# Substitutions in a nanobody against an (S)-ureidoglycine aminohydrolase cupin domain protein

The target was an (S)-ureidoglycine aminohydrolase cupin domain-containing protein from Actinomycetes.

Target sequence: MSELAAGQGVDASDVALQHTAVEDWQRVTGDPTTASAPLGSLGELEIGLWEMSGGTMRDVEADEFFVVLTGAGVIDFDDPGLPPLQIGPGSVVRLADGMHTTWTITDGPLRKLYLT

Starting nanobody, numbered sequentially along the chain: EVQLVESGGGLVQPGGSLRLSCAASGYTRSFYKMGWYRQAPGKGREFVAAIILDTFTYYADSVKGRFTISRDNSKNTVYLQMNSLRAEDTAVYYCAAFEQKYSGGWYWGQGTQVTVSS

Co-folded model of the target and the binder:
Amino acid sequence: MSELAAGQGVDASDVALQHTAVEDWQRVTGDPTTASAPLGSLGELEIGLWEMSGGTMRDVEADEFFVVLTGAGVIDFDDPGLPPLQIGPGSVVRLADGMHTTWTITDGPLRKLYLT
Amino acid sequence: EVQLVESGGGLVQPGGSLRLSCAASGYTRSFYKMGWYRQAPGKGREFVAAIILDTFTYYADSVKGRFTISRDNSKNTVYLQMNSLRAEDTAVYYCAAFEQKYSGGWYWGQGTQVTVSS
Repeated sequence: MSELAAGQGVDASDVALQHTAVEDWQRVTGDPTTASAPLGSLGELEIGLWEMSGGTMRDVEADEFFVVLTGAGVIDFDDPGLPPLQIGPGSVVRLADGMHTTWTITDGPLRKLYLT
Repeated sequence: EVQLVESGGGLVQPGGSLRLSCAASGYTRSFYKMGWYRQAPGKGREFVAAIILDTFTYYADSVKGRFTISRDNSKNTVYLQMNSLRAEDTAVYYCAAFEQKYSGGWYWGQGTQVTVSS
């Protein structure tokens, strides 16, 4: 998909994303798949879409903000000082480089818009 | 443009060791992920090991305890130390790099042959 030019828009729910299985080290339960596609850049930030099917995966995060568009689930953090986050449409979340997370998607697929 | 060049493959006896190297050029930032994948004849490409954000390492179950991935921060080079090699480790080993978590594409080397035979 081409980057959105000034004055262009897209319904984020209508963007087709091609899913692939998570890598072996990421799989926890089920057979989750993920997909992503950039929508464009604003200065140094990349803005795009990411989606995860139902299941549980572990991940190593990059520096980002995201907002959940559809779906629901929980993010668990390896850092014991961070309680689990319940996420659903409208949730805005800050993640930092190197955070170790476990995503459980209970109402999937979950689609988020990310800025990173 | 990004180029990945593997070296260190060869023929080795069971129980032996090899060290693979992968030098990346044409990229001035750190990759989100670098790693090793392998493909044996008649099989799909499979994950071997990865290093993420230059520090976090992950391994396929079949190689844990025998293989070690590491990195030379000053040269954008990743290594795979392979010890206690077995016949089933015979494959073409590919270095791979993934530029950014979400939008970067994969970059692949051309592969280096590892053959473990008595």

However plausible they seem, all structures and binding effects here were computed, not measured.

## Y32D and K33R

The first design changed Y to D at position 32 and K to R at position 33, in the binder's CDR1. Y32 had hydrogen-bonded to the backbone of target V60, and K33 had formed a salt bridge with target E23.

This binder was predicted to be a far weaker hit than the parent sequence, with no reliable placement on the target. Aspartate may have been too short to replace tyrosine and unwelcome on an acidic surface.

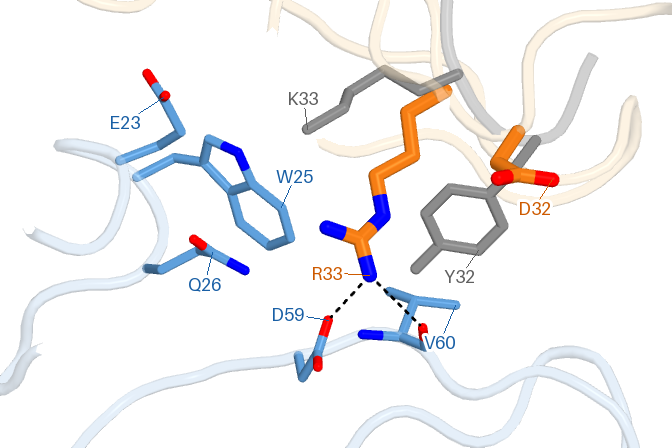
Y32D and K33R near target E23, W25 and V60, with old side chains gray, new ones orange and target residues blue. Throughout, dashed lines are the polar contacts of just the one model drawn; the text goes by what most predictions agree on, which may be fewer bonds.

## Q100N and Y102S

CDR3 received Q to N at position 100 and Y to S at position 102. Q100 had only grazed target E46. Y102 had nestled among target S36, W50, E64, K112 and Y114, hydrogen-bonding to E64, K112 and, through its own backbone, S36.

These substitutions greatly weakened predicted binding, and no convincing complex emerged. Serine probably could not fill the ring's place.

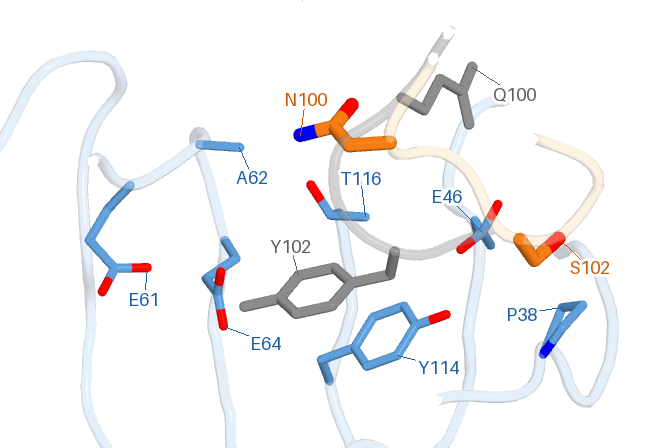
Q100N and Y102S overlaid on the parent pose, near target E46, E64 and Y114.

## L53R and Y102F

This design combined L to R at position 53, in CDR2, with Y to F at position 102. L53 had brushed target V60, E61, D97 and G98, while Y102 had hydrogen-bonded to target E64 and K112.

Against the parent sequence, the pair was predicted to give a much poorer binder. Its placement was uncertain, perhaps because phenylalanine lacked the hydroxyl for those bonds, though arginine could also have contributed.

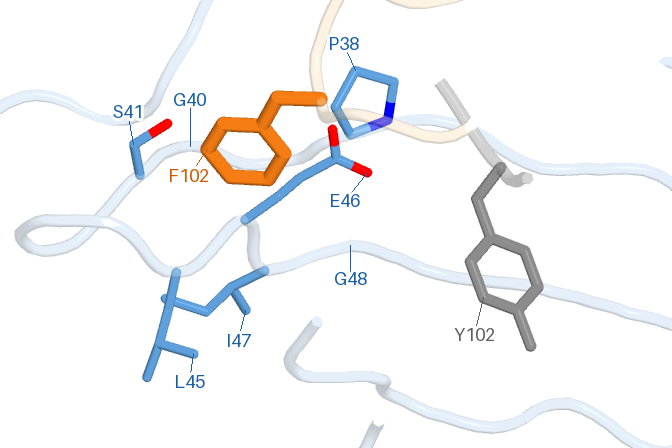
Y102F overlaid on the parent pose, with target P38, L45 and E46.

## L53Y and Y102Q

The binder's lightly engaged leucine and its tyrosine beside target W50 and Y114 changed again: L to Y at position 53 and Y to Q at position 102.

Modelling suggested far poorer binding and yielded no dependable arrangement. Glutamine could offer hydrogen bonds, but presumably not a ring's broad packing surface.

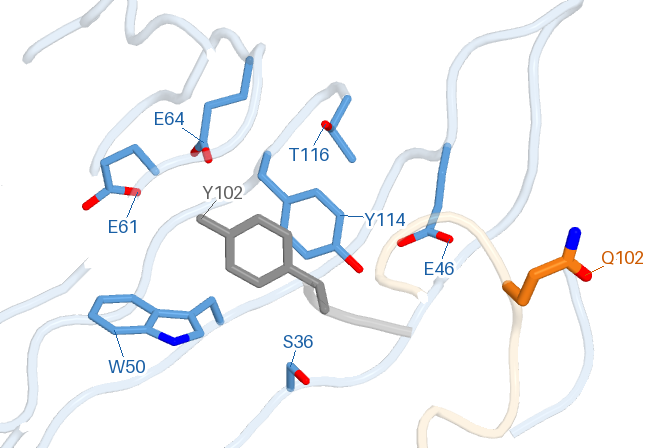
Y102Q overlaid on the parent pose, near target W50, E64 and Y114.

## I52P and Y102F

Here I to P at position 52 accompanied Y to F at position 102. I52, in CDR2, had rested against target W25 and V60, and Y102 had bonded to target E64 and K112.

With these substitutions, the modelled binder appeared to bind far less tightly and found no clear position. Proline may have distorted CDR2, compounding the missing hydroxyl.

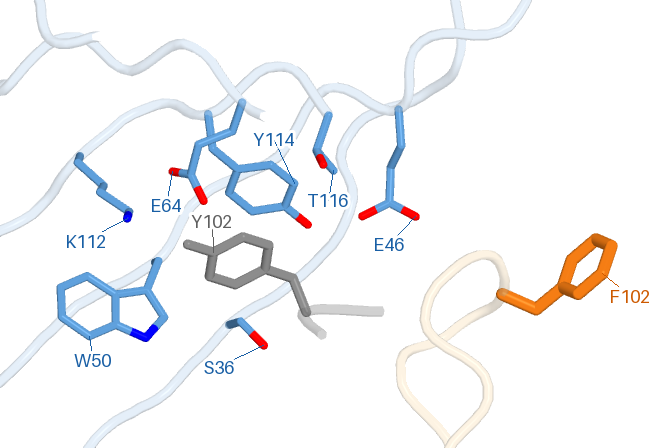
Y102F overlaid on the parent pose, near target W50, E64 and K112.

## K33Q and Y58F

The substitutions were K to Q at position 33 and Y to F at position 58, in CDR2. K33 had paired with target E23. Y58 had lain against target W25 and V60 and hydrogen-bonded to target H100.

The predicted outcome was a large gain of affinity, and this design became the parent sequence. Q33 only skimmed target E23 and W25, F58 met target W25, R58 and V60, and framework F47 gained contact with target D24. Better packing may have outweighed the lost polar bonds, though neither substitution was tested alone.

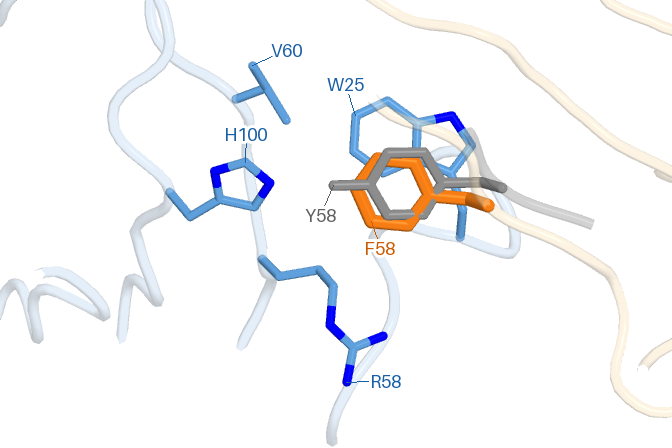
Y58F among target W25, R58, V60 and H100.

## F58V and Y102W

Next came F to V at position 58 and Y to W at position 102. F58 had touched target W25, R58 and V60, while Y102 had held target S36, E64 and K112 through hydrogen bonds.

The binder was a far weaker predicted hit than the parent sequence. V58 reached only target W25, and binder F56 lost target G98. W102 leaned on target W50, Y114 and T116 without tyrosine's hydrogen bonds, so both sites probably suffered.

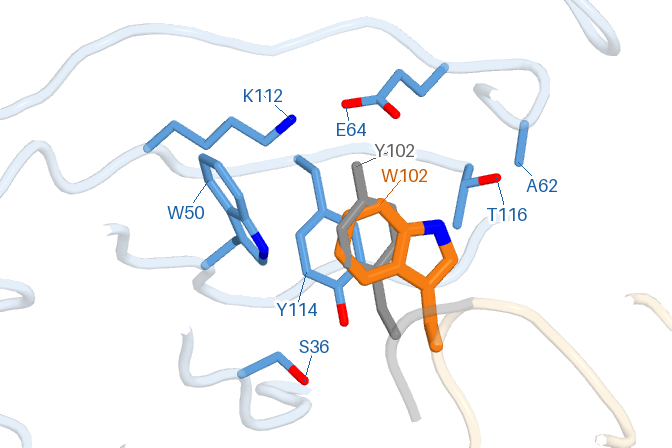
Y102W among target W50, E64, K112, Y114 and T116.

## I52L and K101I

This design carried I to L at position 52 and K to I at position 101, in CDR3. I52 had touched target W25 and V60. K101 had formed a salt bridge with target D59 and a hydrogen bond to the target's V60 backbone.

The pair sharply weakened computed binding, leaving no trustworthy pose. Removing a positive charge from an acidic stretch was a likely cause.

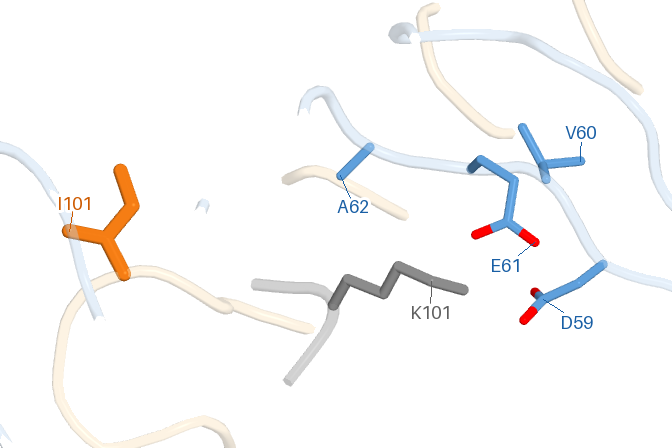
K101I overlaid on the parent pose, beside target D59, V60, E61 and A62.

## L53M and Y102W

L to M at position 53 was paired with Y to W at position 102. L53 had rested on target V60, and Y102 had bonded to target S36, E64 and K112.

Compared with the parent sequence, a poorer binder was predicted. M53 touched target V60 and D97, and W102 met target W50, K112, Y114 and T116. The added packing apparently did not repay the loss of tyrosine's hydrogen bonds and of the bond from binder S103 to target E46.

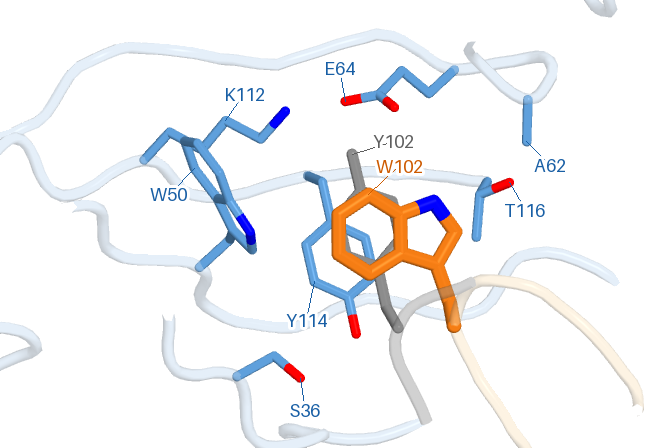
Y102W with target S36, W50, K112, Y114 and T116.

## F58M and Y102V

Two binder rings were replaced, by F to M at position 58 and Y to V at position 102. The first had covered target W25, R58 and V60, and the second target W50, E64, K112 and Y114.

The calculations suggested much poorer binding, without a credible complex. Losing aromatic packing on both patches plausibly removed too much support.

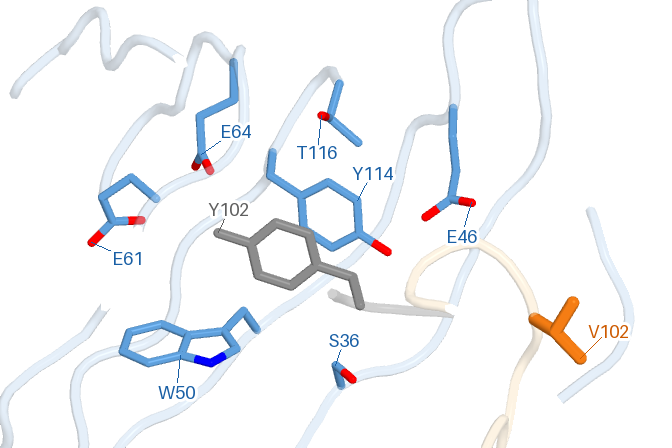
Y102V overlaid on the parent pose, near target W50, E64 and Y114.

## Q33F

A single substitution, Q to F at position 33, replaced a binder residue that had only skimmed target E23 and W25.

With it, the binder was expected to bind far less tightly. F33 did settle against target W25, so the contacts did not explain the result. A nonpolar ring may have been a poor neighbour for the charged target E23.

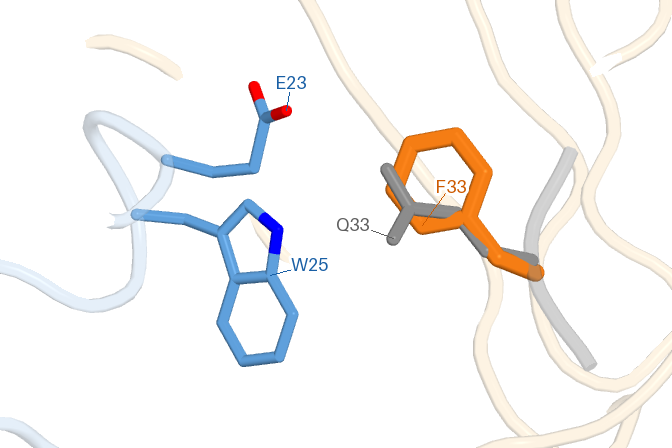
Q33F beside target E23 and W25.

## F58Y and F98R

This design made F to Y at position 58 and F to R at position 98, in CDR3. F58 had contacted target W25, R58 and V60, whereas F98 had no consistent partner.

The prediction was roughly no change in affinity, and the parent sequence was kept. Y58 retained only target W25, while binder F56 traded target G98 for W25 and R58. Target E23 gained a salt bridge with binder R98 and a hydrogen bond with binder Q33, but lost its bond to binder Y37. Gains and losses seemingly cancelled.

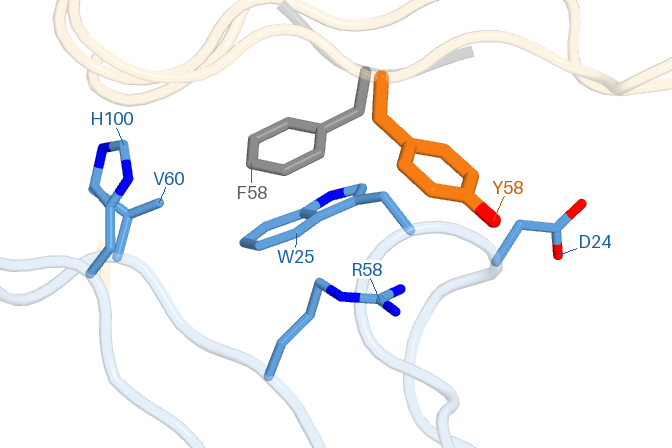
F58Y near target W25, R58, V60 and H100.

## I52V and W106R

I to V at position 52 came with W to R at position 106, in CDR3. I52 had sat against target W25 and V60, and W106 against target E23.

The binder was predicted to be a stronger hit and became the parent sequence. V52 kept both partners, while R106 made no lasting contact. The contacts offered little explanation, although a positive charge may have suited the acidic surroundings.

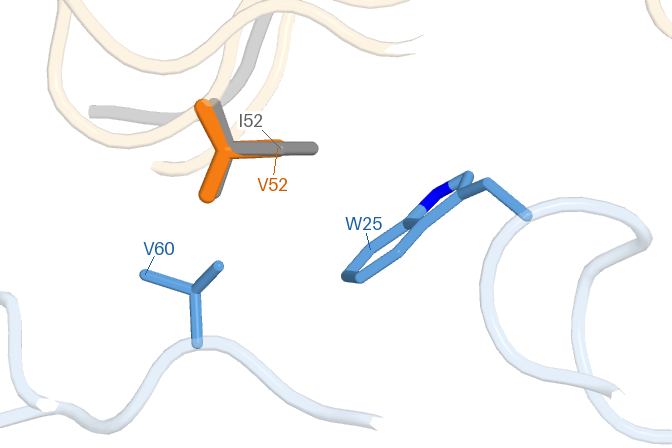
I52V beside target W25 and V60.

## F56Y and F58Y

Two CDR2 rings gained hydroxyls through F to Y at positions 56 and 58. F56 had touched target V60, G98 and H100, and F58 target W25 and V60.

The substitutions weakened predicted binding. Both rings kept their partners, and Y58 added a hydrogen bond to target H100, so no lost contact accounted for this. Partly burying the hydroxyls may have cost more than that bond returned.

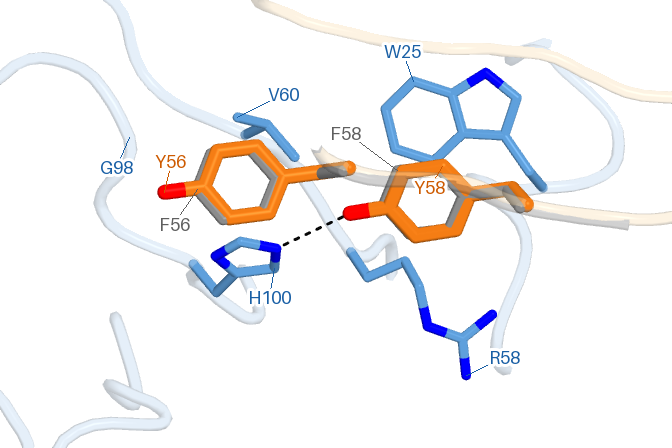
F56Y and F58Y with target W25, V60, G98 and H100.

## F56L and F58L

The same binder rings, which had together covered target W25, V60, G98 and H100, underwent F to L at positions 56 and 58.

Relative to the parent sequence, this was predicted to leave a far poorer binder. L56 made only glancing contacts, and L58 kept just target W25. Binder F47, V52 and L53 lost their packing against target D24, W25 and V60, respectively, suggesting that the whole patch had loosened.

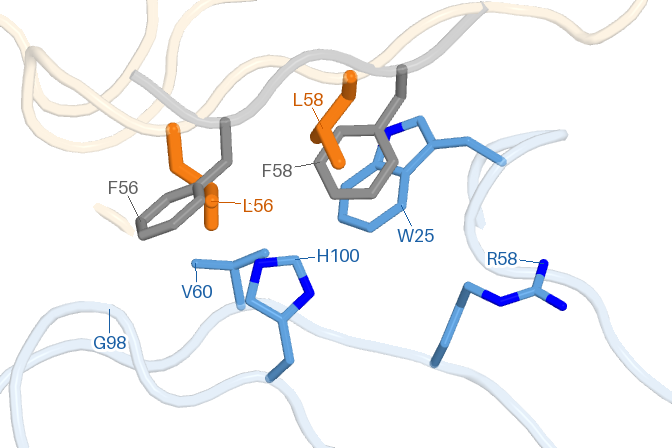
F56L and F58L with target W25, V60, G98 and H100.

## V52I and S103R

This design made V to I at position 52 and S to R at position 103, in CDR3. V52 had contacted target W25 and V60. S103 had touched target P38 and hydrogen-bonded to target E46.

Modelling pointed to poorer binding. I52 kept the same partners, while R103 left target P38 and formed salt bridges with target E3 and E46. The cause was unclear, but exposed salt bridges may not have repaid immobilising a long side chain.

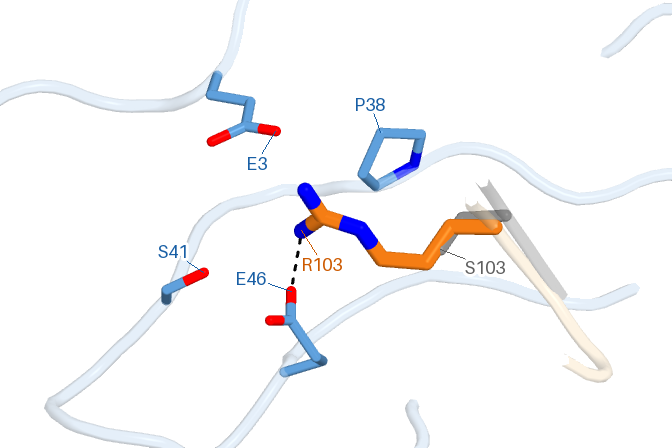
S103R near target E3, P38 and E46.

## Q33M

The only substitution was Q to M at position 33, where the binder's glutamine had lightly touched target E23 and W25.

With methionine, the modelled binder appeared to bind much less tightly. M33 found no steady partner. As with phenylalanine, the loss of a polar group near target E23 may have been responsible.

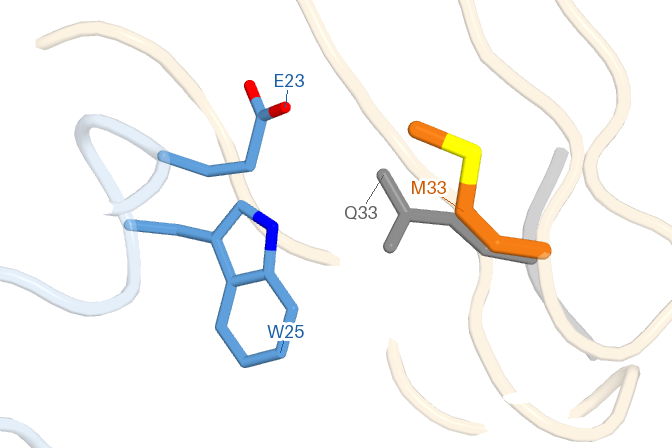
Q33M beside target E23 and W25.

## F56S

F to S at position 56 removed a CDR2 ring that had lain across target V60, G98 and H100.

The predicted outcome was a gain of affinity, and the substitution was kept. S56 hydrogen-bonded to target H100, suggesting that a small polar residue suited this spot better than a bulky one.

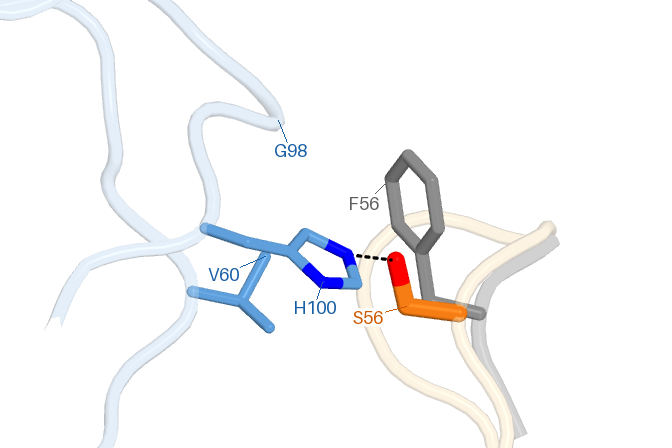
F56S near target V60, G98 and H100.

## K33Q, I52V, F56S, Y58F and W106R together

The best design carried these five substitutions and was predicted to bind far better than the starting nanobody, in a confidently modelled complex.

Final sequence: EVQLVESGGGLVQPGGSLRLSCAASGYTRSFYQMGWYRQAPGKGREFVAAIVLDTSTFYADSVKGRFTISRDNSKNTVYLQMNSLRAEDTAVYYCAAFEQKYSGGRYWGQGTQVTVSS

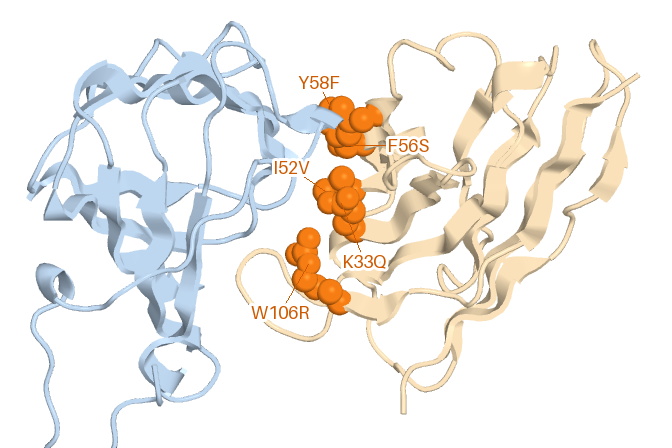
The whole final complex, with the target pale blue, the binder pale orange and the substituted side chains as orange spheres.

In CDR3, the predictions favored tyrosine at 102, its ring against target W50 and Y114 and its hydroxyl available to target E64 and K112. Every design replacing it fared worse, though each carried a second substitution. They also favored keeping lysine at 101 for target D59 and E61, and serine at 103 for target E46.

Around target W25 and V60, the favored binder offered hydrophobic F47, V52 and F58, with Y32 bonding to the target backbone and a small polar S56 reaching target H100. Near target E23, it offered polar Q33, hydrogen-bonding Y37 and R106, which formed a salt bridge there in the final model.

The predictions argued against nonpolar residues at binder position 33 and, from paired substitutions only, against losing the ring at 58 or the charge at 101. Extra salt bridges or hydrogen bonds were no guarantee of better predicted binding.